Design review: a minibinder against bacterial TsaE

The target is TsaE, a bacterial protein involved in making the tRNA modification threonylcarbamoyladenosine.

Target sequence: MKKQTIITNSAQETIEFAKIFAGDLKPGLVLCLEGQLGSGKTTFVKGLAEGLGLKHPEQVKSPTFVLMHIYKAKTPLYHFDCYRLNSREELENIGFQDFVNDPHAISCVEWAEKAGDLIPEDARCIHFEILDATRRQIAIS

Starting binder, 65 residues: MREFVLEKYGGYMEVYEKDNPYSIVIYLPAYLTREQLFESVKDEFNLDDEDAEELVERFFEVLRR

Backbone model:
Amino acid sequence: MKKQTIITNSAQETIEFAKIFAGDLKPGLVLCLEGQLGSGKTTFVKGLAEGLGLKHPEQVKSPTFVLMHIYKAKTPLYHFDCYRLNSREELENIGFQDFVNDPHAISCVEWAEKAGDLIPEDARCIHFEILDATRRQIAIS
Amino acid sequence: MREFVLEKYGGYMEVYEKDNPYSIVIYLPAYLTREQLFESVKDEFNLDDEDAEELVERFFEVLRR
């Protein structure tokens, strides 16, 4: 996974970048998606899912009451949204550590700071920033 | 009629469509109101009102077990 910073000019450009970026990912990777509401995190997940071969990428949605989605792409994508998380015990109760340690899947965790030390130490971070009404910065560290 | 599998996990319900290999799997909190649950399942699984209402009823039935 290559370090880079890019600027996208629309949600569709974010989707297209993420779709191509997915081609360089290896199963077992954990991505922490950081950025404020509306910064493009879930739009990026939609592109990832499409690039991993999800038949129906319109299934990718946010915000929701859903803690976790499993998208059955060719490489399974585990999508956690911890925005509404009340305690880390909720993650433990659904088996979060089993999901993020699955060598056959890719995990994306939005609002990962709420998961604390349940996030694997080798997780990689992607930082999303709003530049203006249409532009977003995506920094893969 | 679309069939769903529901299973409890400590304050959350795992939900997915039975016999659909492409179904998403979702984890919904047990504390949702009936209206929030209806809107969530309808949207997540693209259900009509009748099917969404039936899934909501099954959700509460499973919670009561």

The site centres on a target strand running from Leu67 to Tyr71. A loop carrying Lys61, Phe65 and Val66 leads into it, and Lys55, Gln59 and the helical residues Glu90 and Ile94 flank it. The binder lays its third strand alongside, with its first helix over the loop.

All structures and binding effects here come from computation, and none has been measured. Each candidate makes substitutions in the baseline, the best binder so far, and is compared with it.

1. Logged V25E, L28A and P29H. Predicted affinity for the target: greatly worsened. All three sit in the binder's third strand, where Val25 meets target Ile70, Leu28 meets Val66 and Pro29 meets Phe65. Exchanging these nonpolar side chains for charged, smaller or polar ones probably undermines that packing, but the candidate has no reliable docked structure to show which matters.

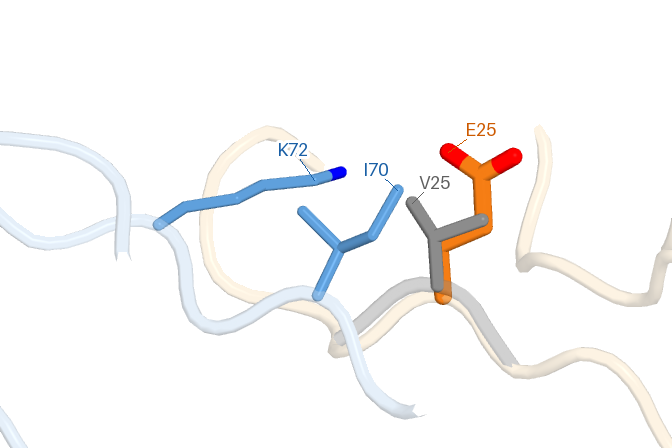
V25E beside target Ile70 and Lys72, with the old side chain in gray, the new in orange and target residues in blue. Dashes in these pictures mark polar contacts in a single prediction; only those that persist from model to model count as bonds in the text.

2. Predicted effect on affinity, Y22D: beneficial. In a binder loop, Tyr22 rests against target Lys55. Aspartate forms a salt bridge with that lysine, and its backbone hydrogen-bonds to target Gln59. The charge pairing likely outweighs the lost packing between binder Tyr9 and target Ile94. This becomes the baseline.

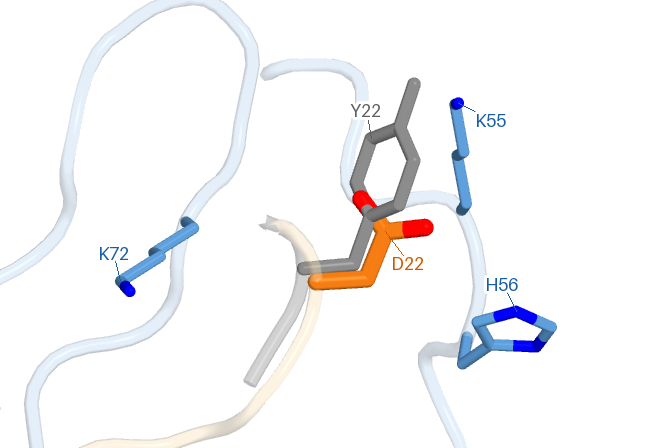
Y22D with target Lys55, His56 and Lys72.

3. The modelled interface after S40Y and N46A is plausibly much less stable. Binder Ser40, in the first helix, only grazes target Thr64 and Phe65, whereas tyrosine reaches Val66 and hydrogen-bonds to His69. However, alanine gives up the hydrogen bond from the binder's loop residue Asn46 to target Lys61, and binder Ile26 loses target Val66. Crowding by the ring, the missing bond, or both may be responsible.

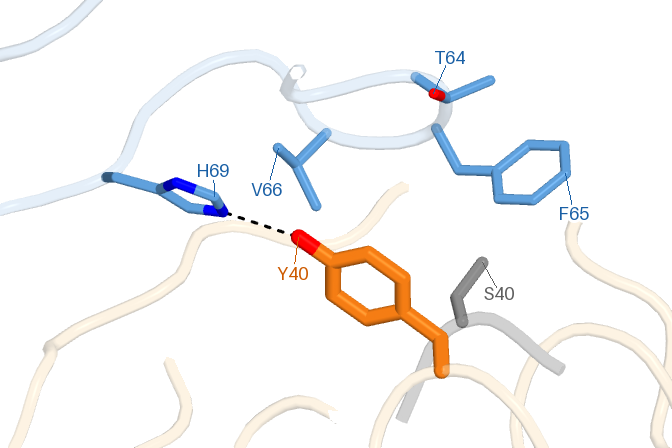
S40Y with target Thr64, Phe65, Val66 and His69.

4. Assuming the binder acquires I26Y and Q36L, the complex is expected to be much less stable. Binder Ile26 sits on the third strand against target Val66 and His69, and Gln36, in the helix, lies against target Phe65. Tyrosine may be too bulky for the strand position, though without a dependable binding arrangement neither substitution can be singled out.

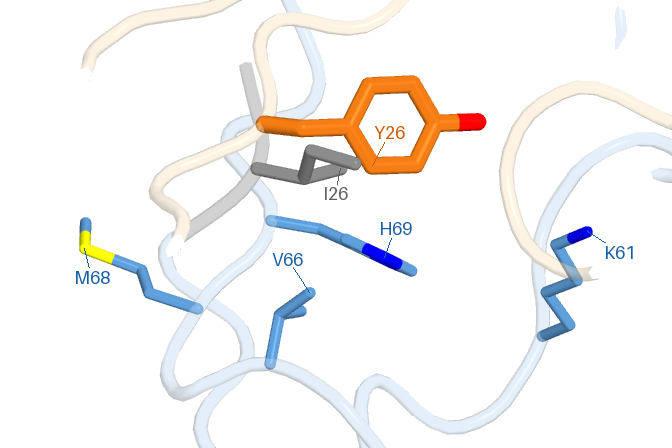
I26Y with target Lys61, Val66, Met68 and His69.

5. Predicted binding under Y9V and D43H is improved. On the binder's first strand, valine packs against target Ile94, which Tyr9 only brushes. In the helix, histidine gives up the salt bridge from Asp43 to target Lys61, but keeps the backbone hydrogen bond, lies against the lysine and bonds to the backbone of target Ser62. Binder Tyr12 also gains a hydrogen bond to target Glu90. Closer fit at either site could explain the gain, and both substitutions enter the baseline.

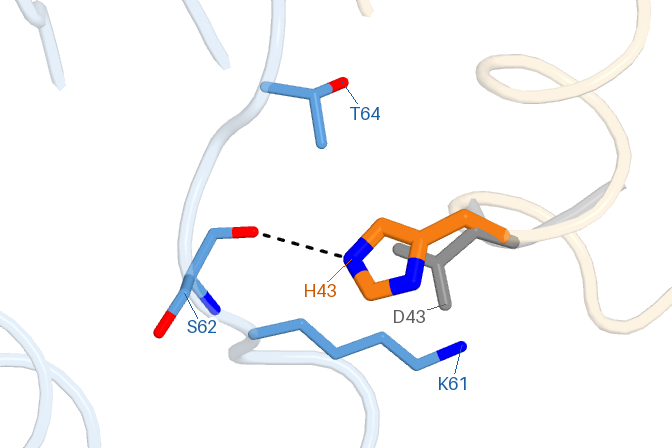
D43H with target Lys61, Ser62 and Thr64.

6. Logged L32F, Q36V and H43A. Expected affinity: much worse. Binder Leu32, in a loop, and Gln36 both contact target Phe65; phenylalanine hardly reaches it and valine makes no lasting contact. Ala43 keeps only the backbone bond to target Lys61. The binder settles differently, losing the hold of its Val9 on target Ile94 and of its Tyr12 on Glu90, perhaps because its grip on the target loop is loosened.

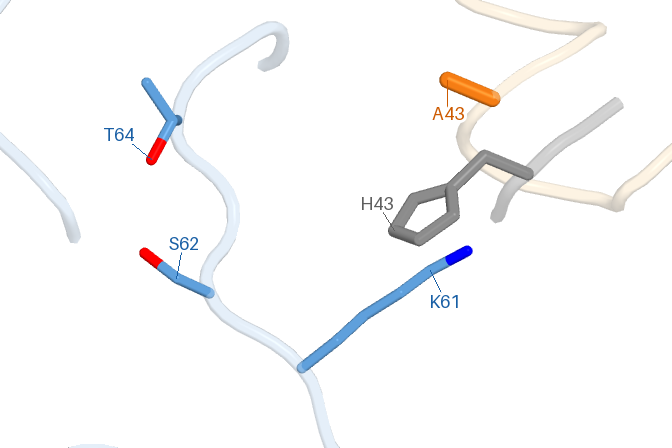
H43A with target Lys61, Ser62 and Thr64.

7. Computed effect on affinity, L32N: strongly detrimental. Asparagine scarcely meets the target Phe65 ring that leucine covers. Binder Ile26 also loses target Val66, and binder His43 its bond to target Ser62. With phenylalanine also making poor contact here, the position seems to need leucine's shape as well as its nonpolar character.

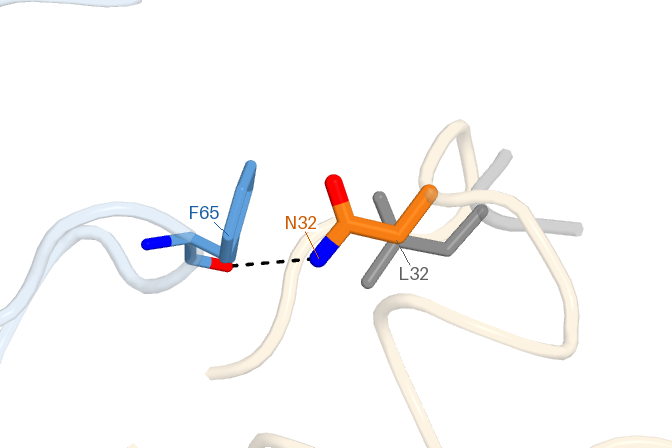
L32N with target Phe65.

8. The predicted interface after V9N, D22E and P29V is plausibly far less stable. Binder Asn9 and Val29 lose target Ile94 and Phe65, respectively. Glu22 keeps the negative charge but not the salt bridge to target Lys55, instead touching Leu54 and pairing backbones with Lys72 as the binder repositions. An acid at 22 evidently does not guarantee the bridge, although any of the three changes could cause the move.

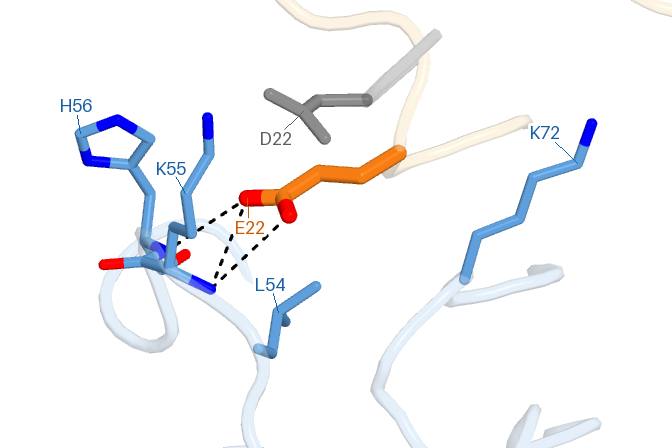
D22E with target Leu54, Lys55, His56 and Lys72.

9. Assuming the binder acquires D22P, Y27F and L32F, the modelled complex is far less stable. Pro22 touches target Gln59 but cannot form the Lys55 salt bridge, and Phe32 only skims target Phe65. Binder Tyr27 pairs backbones with target Leu67 and Met68 and contacts Ile94; in the displaced binder, Phe27 does neither. Since removing a hydroxyl leaves the backbone chemistry intact, that loss may follow from the overall movement.

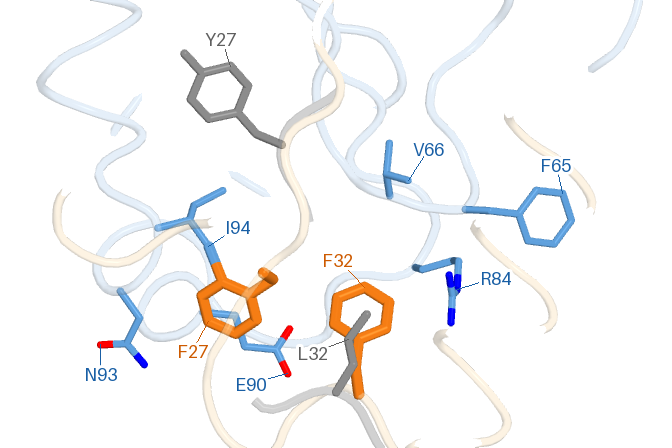
Y27F and L32F, with the old binder overlaid on the new pose, near target Phe65, Val66, Glu90 and Ile94.

10. Binding under V25A, L28E and E44N is predicted to be severely impaired. Binder Ala25 loses the backbone pairing with target Ile70, and Glu28 ends up at target Ile94 instead of Val66. In the binder's helix, Glu44 lies against target Val66 and hydrogen-bonds to His69, while the shorter asparagine makes only faint contact. The binder moves, probably because strand and helix are weakened together.

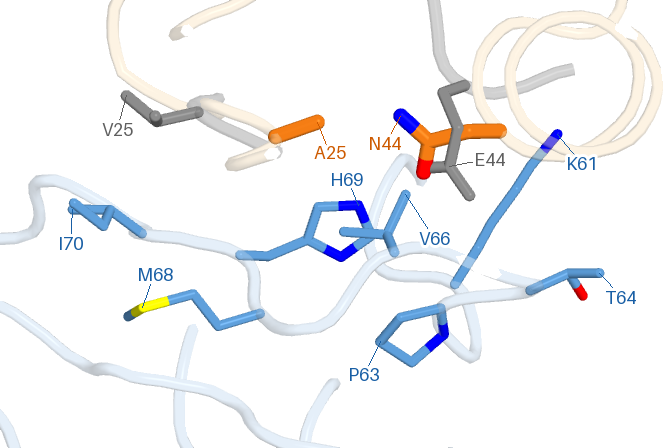
E44N and V25A with target Lys61, Thr64, Val66, His69 and Ile70.

11. Logged I26V, L32A and S40G. Predicted affinity: sharply worsened. Each substitution trims a binder side chain. Val26 loses close packing with target Val66 and His69, Ala32 loses target Phe65, and Gly40 remains marginal. Reduced coverage of this largely nonpolar patch is the likely cost, and glycine may also weaken the helix.

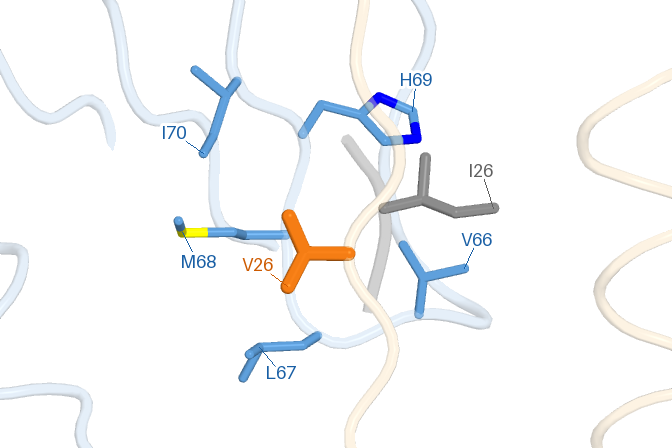
I26V with target Val66, Leu67, Met68, His69 and Ile70.

12. Expected effect on affinity, Y27E, Q36H and E44D: highly detrimental. Binder His36 keeps target Phe65 and adds a bond to its backbone, while Asp44 retains the bond to target His69 without the packing. Glu27 loses the strand pairing and its contacts with target Met68 and Ile94 as the binder is displaced. A charge is probably ill suited to that hydrophobic surface, though its effect is not isolated.

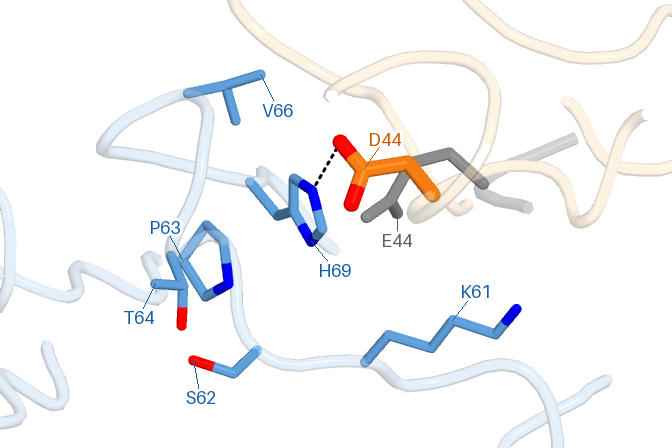
E44D with target Lys61, Thr64, Val66 and His69.

13. The computed interface after E44S is plausibly much less stable. Serine loses the hydrogen bond to target His69 and most of the contact with Val66. Binder Val9 and Pro29 also come away from target Ile94 and Phe65, despite a new bond from binder Tyr31 to target Asn86. Like asparagine and aspartate, serine appears too short to both pack and bond as glutamate does.

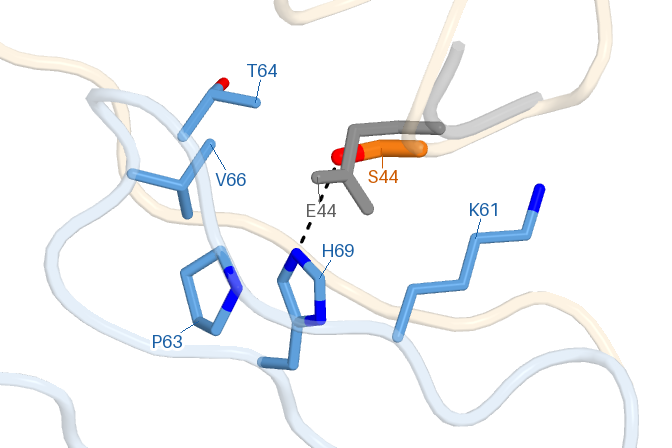
E44S with target Thr64, Val66 and His69.

14. Assuming the binder acquires Q36E and H43L, the complex is predicted to be about as stable as before. Binder Glu36 contacts target Phe65 as glutamine does. Leu43 keeps the packing and backbone bond with target Lys61 but drops the bond to Ser62, while binder Leu28 gains target Phe65. Similarly sized side chains seem tolerated, at least in this pairing. The baseline is unchanged.

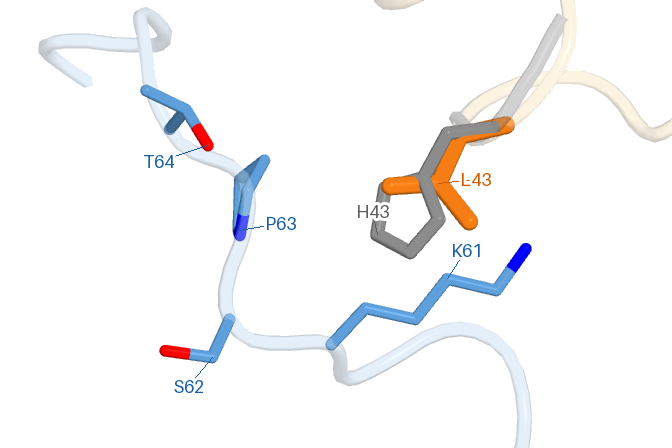
H43L with target Lys61, Ser62, Pro63 and Thr64.

15. Modelled binding under V25S is impaired. Serine keeps both the backbone pairing and the contact with target Ile70, and binder Ser23 adds a backbone bond to target Lys72, so the contacts do not explain the decline. Valine's greater strand propensity and nonpolar surface may be what is missed.

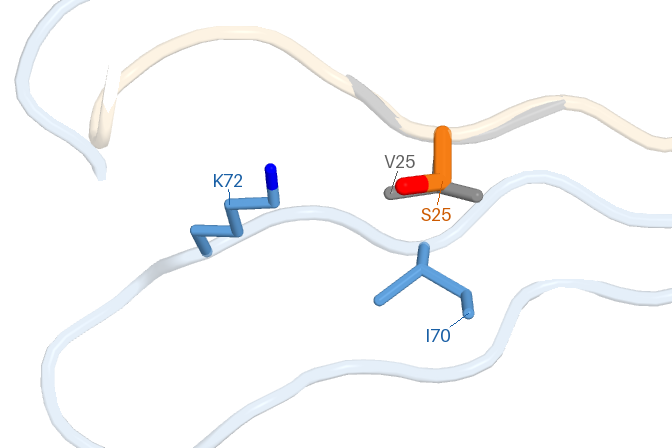
V25S with target Ile70 and Lys72.

16. Logged Y12R and D22K. Computed affinity: greatly worsened. On the binder's second strand, Tyr12 spans target Leu67, Glu90 and Ile94. Arginine goes to Ile94 and Phe99 instead, without pairing with the glutamate. Binder Lys22 trades target Lys55 for His56 and the backbone of Lys72. Repulsion from Lys55 and loss of the aromatic ring could each help push the binder into its altered position.

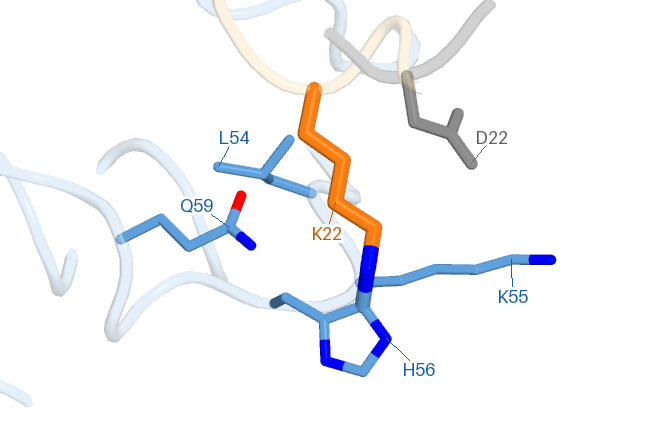
D22K with target Leu54, Lys55, His56 and Gln59.

17. Predicted effect on affinity, L28R: strongly detrimental. Leucine rests against target Val66, whereas arginine contacts target Ile94 and bonds to its backbone. The binder reorients, and its Val9 and Tyr12 lose target Ile94 and Glu90. Glutamate at 28 accompanies a similar move, suggesting that either charge is unwelcome beside Val66.

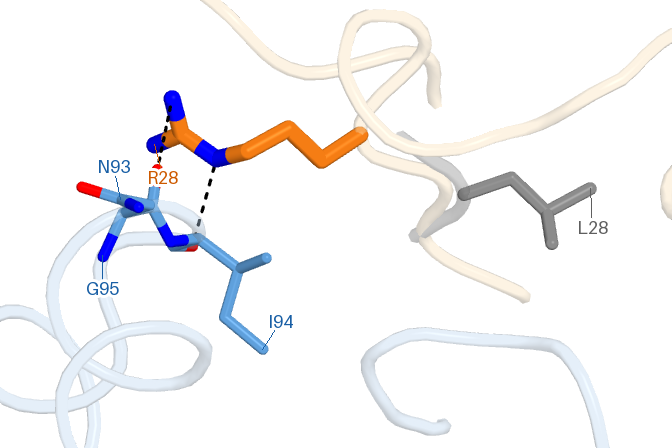
L28R, with the old binder overlaid on the new pose, near target Asn93, Ile94 and Gly95.

18. The modelled interface after I24L, Y27F and N46D is plausibly more stable. In a binder loop, Leu24 adds target His69 to its contacts with Gln59 and Tyr71. Binder Asp46 turns a hydrogen bond with target Lys61 into a salt bridge, and binder Glu44 gains a bond to target Thr64. Phe27 keeps tyrosine's strand pairing and its packing with target Met68 and Ile94, so the hydroxyl appears dispensable. All three join the baseline, with their separate contributions unresolved.

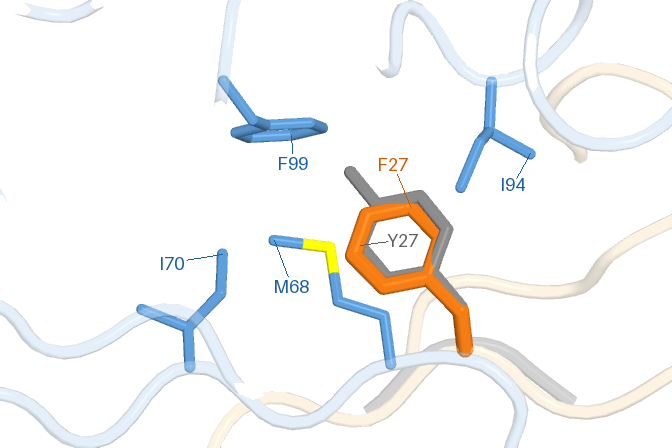
Y27F with target Met68, Ile70, Ile94 and Phe99.

19. Assuming the binder acquires S40T, the complex is expected to be about as stable as before. Threonine adds a glancing contact with target Val66 to serine's faint ones with Thr64 and Phe65. The extra methyl group seems to bury too little to matter, and the baseline stands.

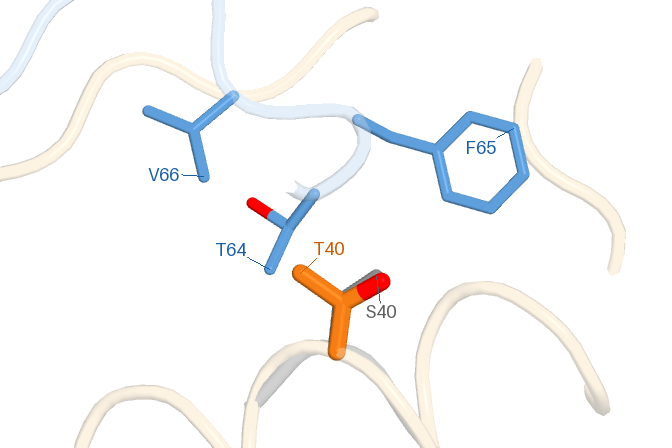
S40T with target Thr64, Phe65 and Val66.

The best design is candidate 18, carrying Y9V, Y22D, I24L, Y27F, D43H and N46D. It is predicted to bind far better than the start, with a confidently modelled interface.

Final sequence: MREFVLEKVGGYMEVYEKDNPDSLVIFLPAYLTREQLFESVKHEFDLDDEDAEELVERFFEVLRR

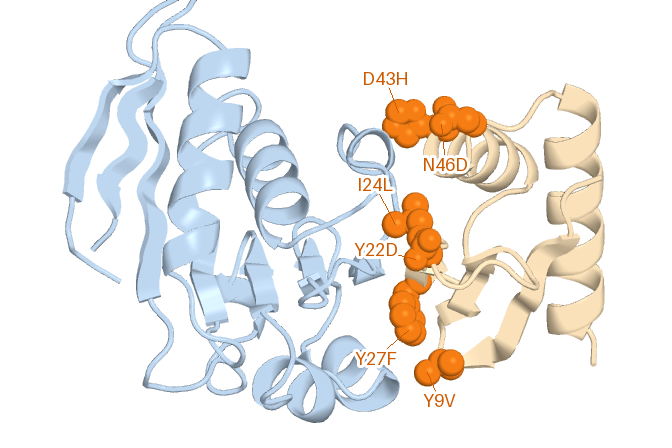
The final complex, with the target in pale blue, the binder in pale orange and side chains that differ from the start as orange spheres.

The predictions favor a binder whose third strand pairs with target Leu67, Met68 and Ile70 and presents nonpolar side chains: Val25 to Ile70, Ile26 to Val66 and His69, an aromatic ring at 27 to Met68 and Ile94, and Leu28 to Val66. Target Phe65 is best covered by binder Pro29 and Leu32, with glutamine or glutamate at 36. Binder Glu44 supplies the length and polar tip to engage target Thr64, Val66 and His69.

Around that core, the favored design places binder aspartates at 22 and 46 opposite target Lys55 and Lys61, with histidine, or possibly leucine, at 43 against Lys61. Binder Leu24 meets target Gln59, His69 and Tyr71, while binder Val9 and Tyr12 cover target Ile94, the tyrosine also bonding to Glu90. Serine or threonine suffices at binder position 40.

The clearest predicted penalties, each from a lone substitution, come from arginine at binder position 28, asparagine at 32, serine at 44 and, less severely, serine at 25. Combined substitutions also caution against charges at 25 or 27, added bulk at 26, 32 or 40, and replacing Asp22. New hydrogen bonds do not make up for lost core packing in these models, especially when the binder moves to form them.